Edits to a minibinder against a periplasmic heavy metal sensor

The target was a periplasmic heavy metal sensor from a Gemmatimonadales bacterium, possibly a single domain of it. Its site was largely helical, with nonpolar side chains lying among arginines and other polar residues.

Target sequence: MRKSYILYLVLVLGPFGLANAQRPDTTSARADSLRTQIEERFASRAQETMGLTDDQTAKLRATSQQFSGRRGQLRDRKMRLREALTSQLQPGVAANQDSVARLTDAMIELRLAEAQLSRDEIKEQSRFLTPVQRAQLYVMRERFAHRVKEVHGHRGEMGRHHGGHRGEMDGRQPERPRSRQRPPTSQ

Starting binder, 63 residues: DLSELEEKFTHEVFDALQNDPDEAKKVLEEFEELAKEASDDDDGDDDFEEFYDETFYAFEEVI

Modelled complex:
């Protein structure tokens, strides 16, 4: 029996993700499950909206998983670069000019790597999608990406955790025992 | 059981994002409220925020 978590460990250990691969516990398995879930939903929605055949949908799922790891690695690298650059540019910090230059150069190289990934993915998708279907998928992904950024950024701007009245909950758990489900509240 | 709630959250937010960003914001507010009801003061909010960030990073990784 070939259990999936061992396969996921091997995939994470791929080209270089050793730091992440050294954390193959529940956090890594949860992240893989979440990505798989989202890829499944995306493929199903694409099938519905673009009229993909079952075979095309299965290949779309497989291709999405094939590129998912590289996309995640670039995302992680982008986040690390942004954090490092932000640290250099904080008010009152005497920025190290050589570090800022290197970080900026690395950001440009990252954008190049993202473009190369996109080109590789388009090449693979073109093996089983028509040009029209591929364009529809591109538009769908671009729209989704824009909305993700809008919603994610909006919540950060509002200071959701400290937004004054957001912490005004009715209170603790109701004292009523529930048979079919416990509200996620403790007793 | 937690995985079922996480799946429901991911599914509903994903579908809302496909339809309308304002709908997605409403869904997020509903789940945040549910998380607050499920916990004492701060612990539930911290767990929800961690899951929220994980989910949105996963959305970004898929695209």
């Amino acid at each position: 029996m070939r259990k999936s978590y061992i396969l996921y460990l091997v995939l994470v250990l791929g080209p270089f993700g050793l730091a992440n691969a050294q954390r193959p516990d529940t956090t890594s398995a949860r992240a893989d499950s979440l990505r798989t879930q989202i890829e499944e939903r995306f493929a199903s929605r694409a099938q519905e909206t673009m009229g993909l055949t079952d075979d095309q949908t299965a290949k779309l799922r497989a291709t999405s998983q094939q590129f998912s790891g590289r996309r995640g690695q670039l995302r992680d690298r982008k986040m690390r670069l942004r954090e490092a650059l932000t640290s250099q540019l904080q008010p009152g910090v005497a920025a190290n000019q050589d570090s800022v230059a290197r970080l900026t150069d690395a950001m440009i190289e990252l954008r190049l790597a993202e473009a190369q990934l996109s080109r590789d993915e388009i090449k693979e998708q073109s093996r089983f999608l028509t040009p029209v279907q591929r364009a529809q998928l591109y538009v769908m992904r671009e729209r989704f990406a824009h909305r993700v950024k809008e919603v994610h950024g909006h919540r950060g701007e509002m200071g959701r955790h400290h937004g004054g009245h957001r912490g005004e909950m009715d209170g603790r758990q109701p004292e009523r025992p529930r048979s079919r489900q416990r509200p996620p509240t403790s007793q | 059981d937690l995985s079922e709630l996480e799946e429901k959250f991911t599914h509903e937010v994903f579908d809302a994002l496909q339809n309308d960003p304002d709908e997605a914001k409403k869904v997020l507010e509903e789940f945040e409220e549910l998380a607050k009801e499920a916990s004492d003061d701060d612990d539930g909010d911290d767990d929800f925020e961690e899951f929220y960030d994980e989910t949105f990073y996963a959305f970004e990784e898929v695209i």

All structures and binding effects here came from modeling, and none was tested by experiment. Each step was compared with the working design, the best so far, beginning with a starting binder that had no reliable pose on the target.

Step 1. D15L and A24Y put larger, uncharged side chains in the binder's first and second helices, where neither old residue had assignable contacts. The pair was predicted to be harmful and was dropped. The pose remained uncertain, leaving no structural explanation.

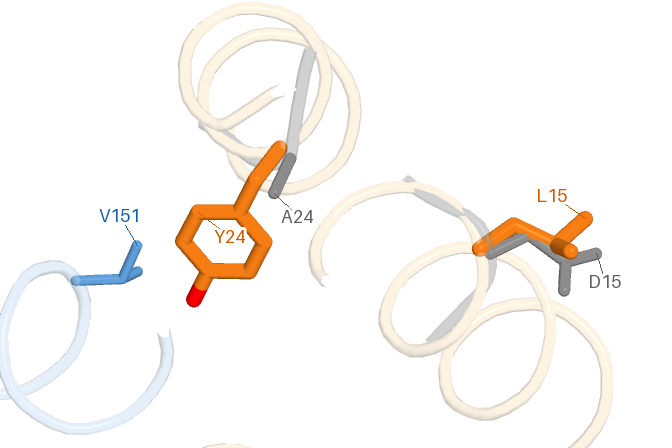
D15L and A24Y near target V151, with the old binder laid onto the new pose, old side chains gray, new ones orange and target residues blue. The close-ups each come from a single predicted structure, whose polar contacts are dashed; the text goes by what most predictions agree on, which may be fewer bonds.

Step 2. V62F replaced a valine near the end of the third helix, again without known contacts. Predicted affinity rose, and this became the working design. A defined pose emerged, with F62 against target I38, E39, F42, R141 and F144 and its backbone hydrogen-bonded to R141. The ring probably anchored the binder by filling a space that valine could not.

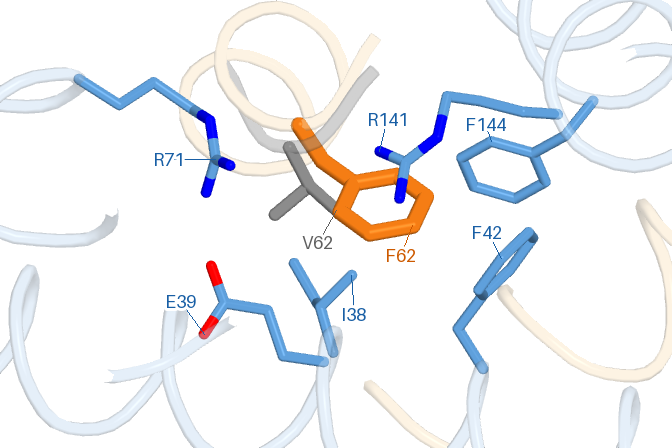
V62F among target I38, E39, F42, R141 and F144, with the old binder laid onto the new pose.

Step 3. A58Q lengthened a third-helix residue that rested on target L34. The variant was predicted to bind much more weakly and was discarded. No dependable pose remained, perhaps because this close approach left little room for a larger side chain.

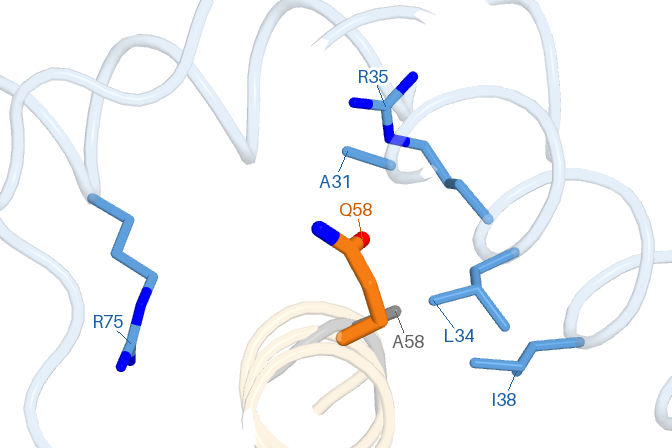
A58Q beside target L34, R35 and I38.

Step 4. A24M and E54W changed an alanine that grazed target V151 and a glutamate that packed and formed a salt bridge with target R30. Predicted affinity fell, so neither was kept. The pose became uncertain. Losing the charge pair was a plausible cause, although the methionine could also have contributed.

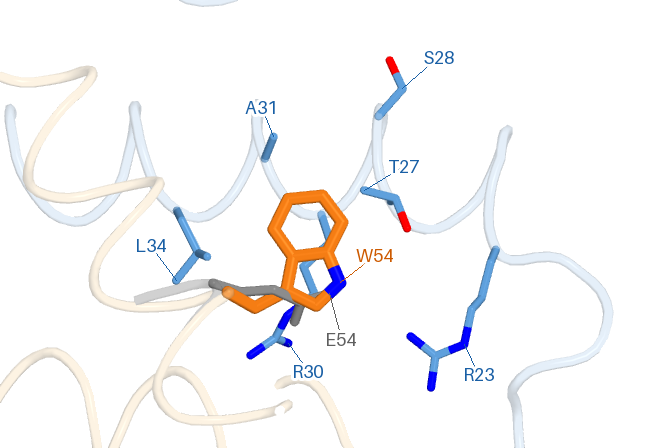
E54W near target R30 and L34, with the variant laid onto the earlier pose.

Step 5. F14N and F56I removed two binder rings, the first lying against target I38, R41, F42 and F144, the second against V148, V151 and H152. Together they were predicted to weaken binding greatly and were rejected. The model no longer settled on a pose, probably for want of nonpolar packing at one or both positions.

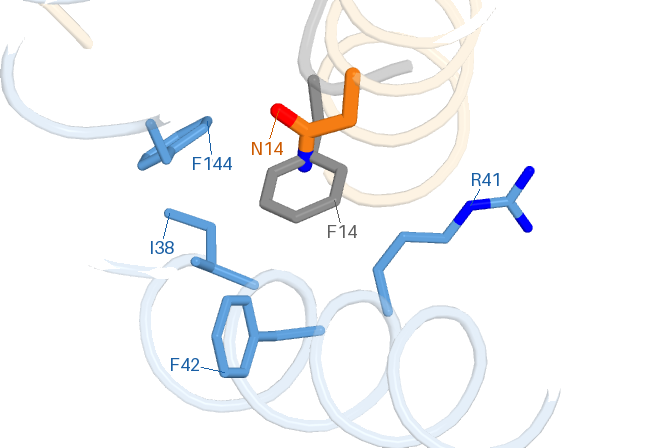
F14N among target I38, R41, F42 and F144, with the variant laid onto the earlier pose.

Step 6. F51K and E60F altered the third helix, where F51 lay along target R30 and E60 brushed target V148 and H152. The combination was predicted to be very harmful and was set aside. No reliable pose survived. Lysine may have been repelled by R30, but its effect could not be separated from that of the new ring.

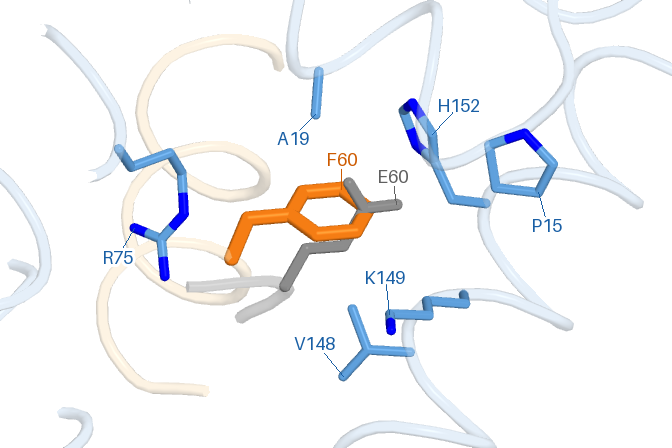
E60F near target R75, V148 and H152.

Step 7. F59W enlarged a binder ring seated against target I38, F144 and V148. Predicted affinity dropped, and phenylalanine stayed. The variant could not be placed with confidence, suggesting that the bulkier indole fitted this nonpolar patch poorly.

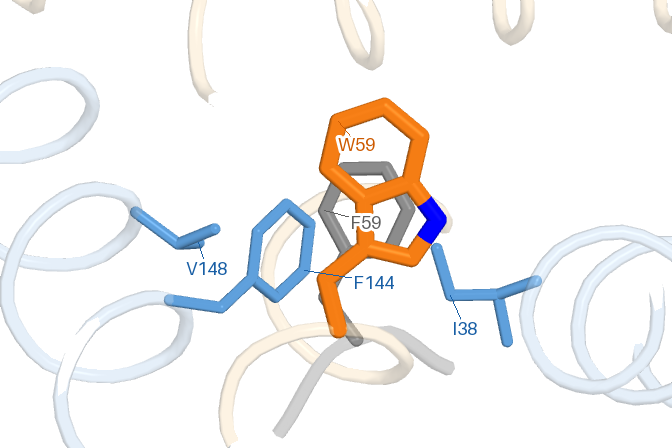
F59W beside target I38, F144 and V148.

Step 8. E50A trimmed a third-helix glutamate with no persistent target contact. It was predicted to be harmless but offered no clear gain, so it was not adopted. Alanine made no lasting contact either. The pose moved, separating binder L2, E54 and A58 from target F16, R30 and L34, respectively, at little apparent cost.

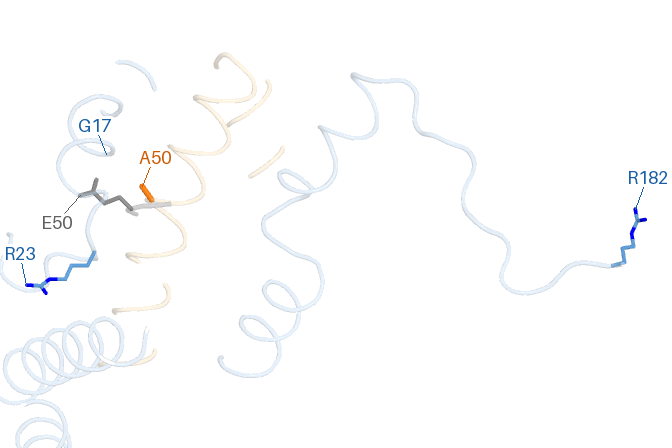
E50A with target G17, R23 and R182.

Step 9. E49Y and F56L replaced the binder's salt-bridge partner for target R155 and the ring on target V148, V151 and H152. This variant was predicted to bind more weakly and was dropped. Its pose was unresolved, which could have reflected the missing charge, leucine's smaller surface, or both.

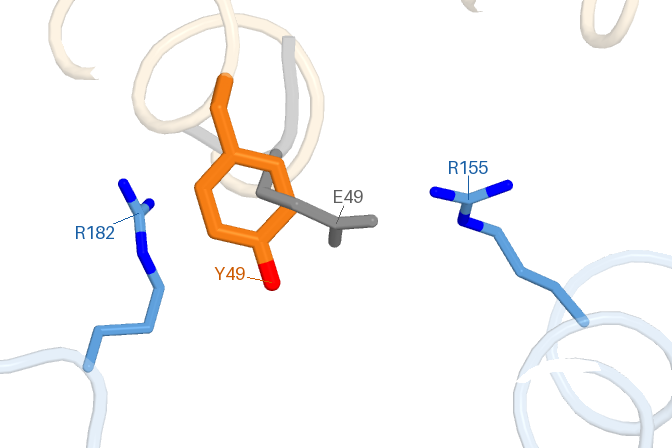
E49Y near target R155 and R182, with the variant laid onto the earlier pose.

Step 10. E49R and F56G revisited those positions, reversing the charge facing target R155 and removing the side chain beside target V151. Predicted affinity fell sharply, and the working design stood. Again no pose was dependable. Charge repulsion, lost packing and glycine's tendency to loosen helices were all possible causes.

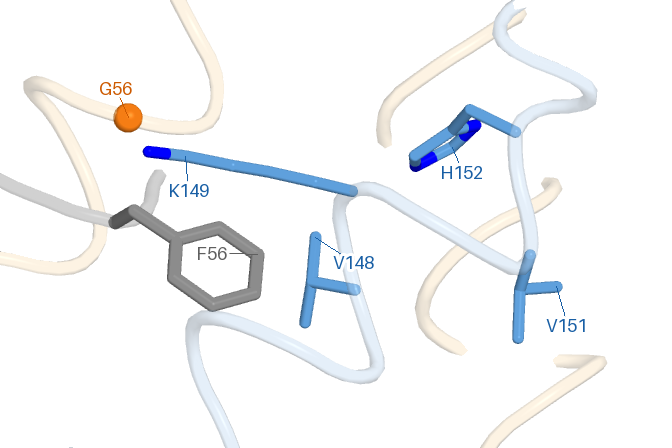
F56G beside target V148, V151 and H152.

Step 11. F62H exchanged the ring lying among target I38, E39, F42, R141 and F144 for an imidazole. The edit was predicted to weaken binding severely and was rejected. As with the original valine, there was no convincing pose, suggesting that this position needed both size and nonpolar character.

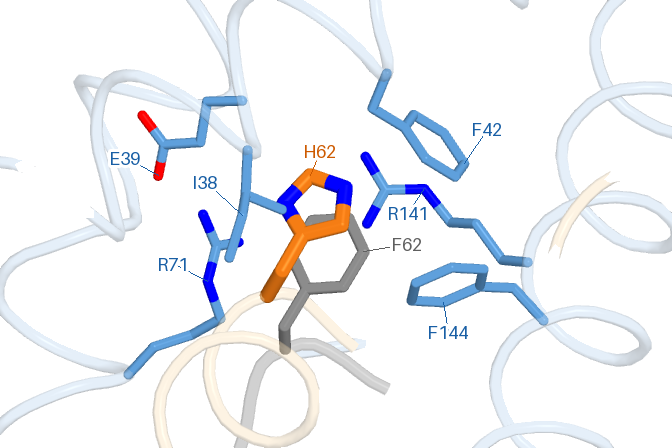
F62H among target I38, E39, F42, R141 and F144.

Step 12. H11D and A38L changed a first-helix histidine that packed on target R41 and a second-helix alanine that skimmed target V10. The pair was predicted to be helpful and entered the working design. D11 kept the packing and added a salt bridge to R41 and a hydrogen bond to target Q37, while L38 had no stable target contact. As the pose shifted, binder E7 and T10 reached Q37, and binder L2 and L5 left target F16 and V12. The new charge pair was the likeliest explanation, though it was never tested alone.

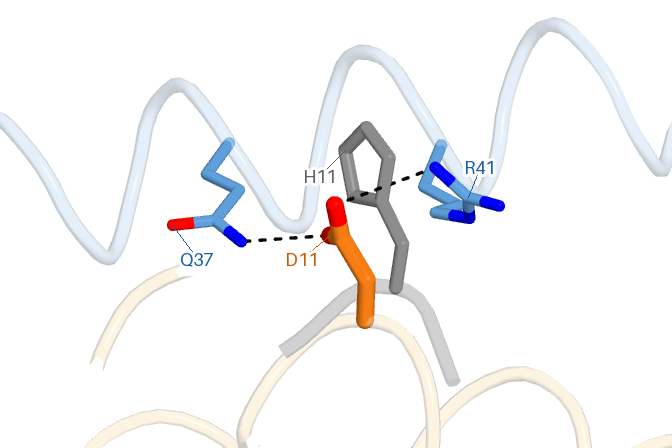
H11D beside target Q37 and R41.

Step 13. Q18M and I63V altered the first helix and the binder's last residue. Q18 had packed on target R45 and hydrogen-bonded to R147 through the backbone, while I63 touched target A145. Predicted affinity rose, and both edits were carried forward. In an adjusted pose, both positions kept their contacts, M18 also reached target F42, M140 and F144, and V63 gained F144. Fuller coverage of this nonpolar surface probably helped, through either edit or both.

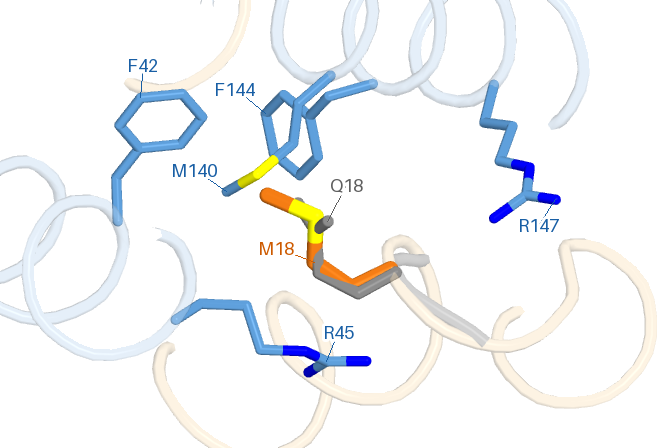
Q18M among target F42, R45, M140, F144 and R147, with the old binder laid onto the new pose.

Step 14. A58I put a branched side chain in place of the alanine on target L34. It was predicted to weaken binding and was not retained. I58 touched target L34, R35 and I38, and the pose shifted, bringing binder Y57 to target T26. The extra contacts did not explain the loss, but the earlier glutamine result likewise suggested that bulk here disturbed the helix's seating.

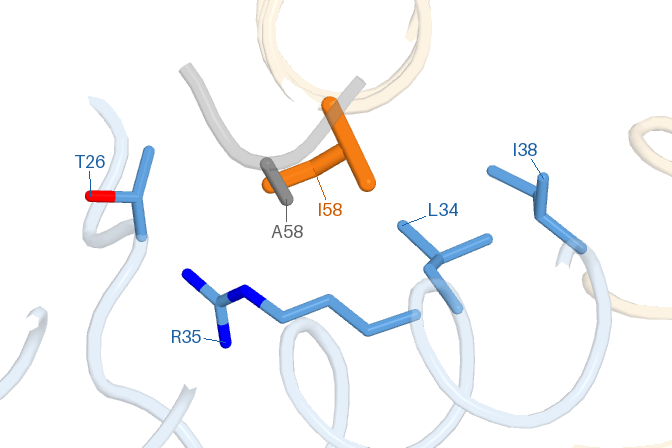
A58I beside target T26, L34, R35 and I38.

Step 15. T10V and Y52I removed two binder hydroxyl groups. T10 had packed against target L34 and Q37, while Y52 lay against target H152 and R155 and hydrogen-bonded to H152. The variant was predicted to bind more tightly and became the working design. V10 only grazed L34, Q37 and R41, and I52 retained just R155. The pose moved, bringing binder L2 onto target R30 and S33 and binder D22 near the like-charged target E150. Binder F14 left target I38, while D11's hydrogen bond and E7's backbone bond to Q37 disappeared. These contacts did not readily explain the gain.

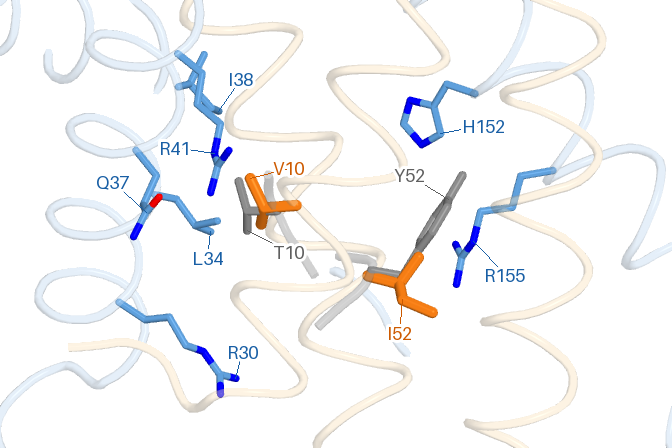
T10V and Y52I with target L34, Q37, R41, H152 and R155.

The design from step 15 was the best overall, carrying T10V, H11D, Q18M, A38L, Y52I, V62F and I63V. It had a confidently modeled interface and was predicted to bind far more tightly than the start.

Final binder: DLSELEEKFVDEVFDALMNDPDEAKKVLEEFEELAKELSDDDDGDDDFEEFIDETFYAFEEFV

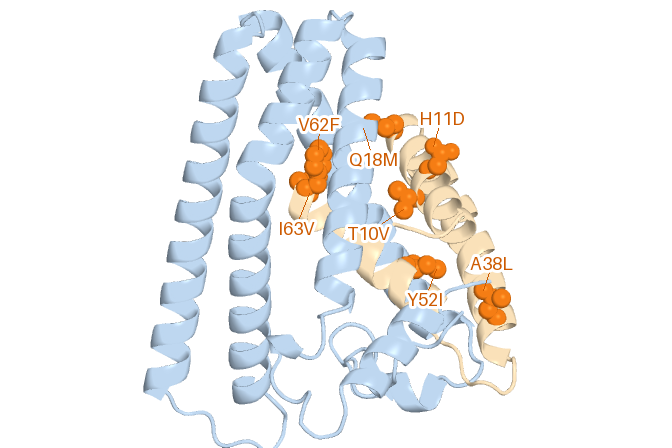
The final complex, with the target pale blue, the binder pale orange and the side chains changed from the start as orange spheres.

The predictions favored a nonpolar center on the binder, covering target I38, F42, F144, V148 and V151. The clearest preferences were phenylalanine at binder positions 62 and 59 and a small alanine at 58, against target L34. Binder F14, L17, M18, F51, F56 and V63 extended the packing, though their individual contributions were not isolated.

Around that center, the models favored acidic side chains facing the target's arginines: binder D11 at R41, D15 at R45, E6, D47 and E54 at R30, E32, E49 and D53 at R155, E60 at R75 and E61 at R35. The predictions argued against valine or histidine at binder position 62, tryptophan at 59 and bulk at 58. With less certainty, because those edits came in pairs, they also disfavored removing the rings at 14, 51 and 56 or the negative charges at 49 and 54.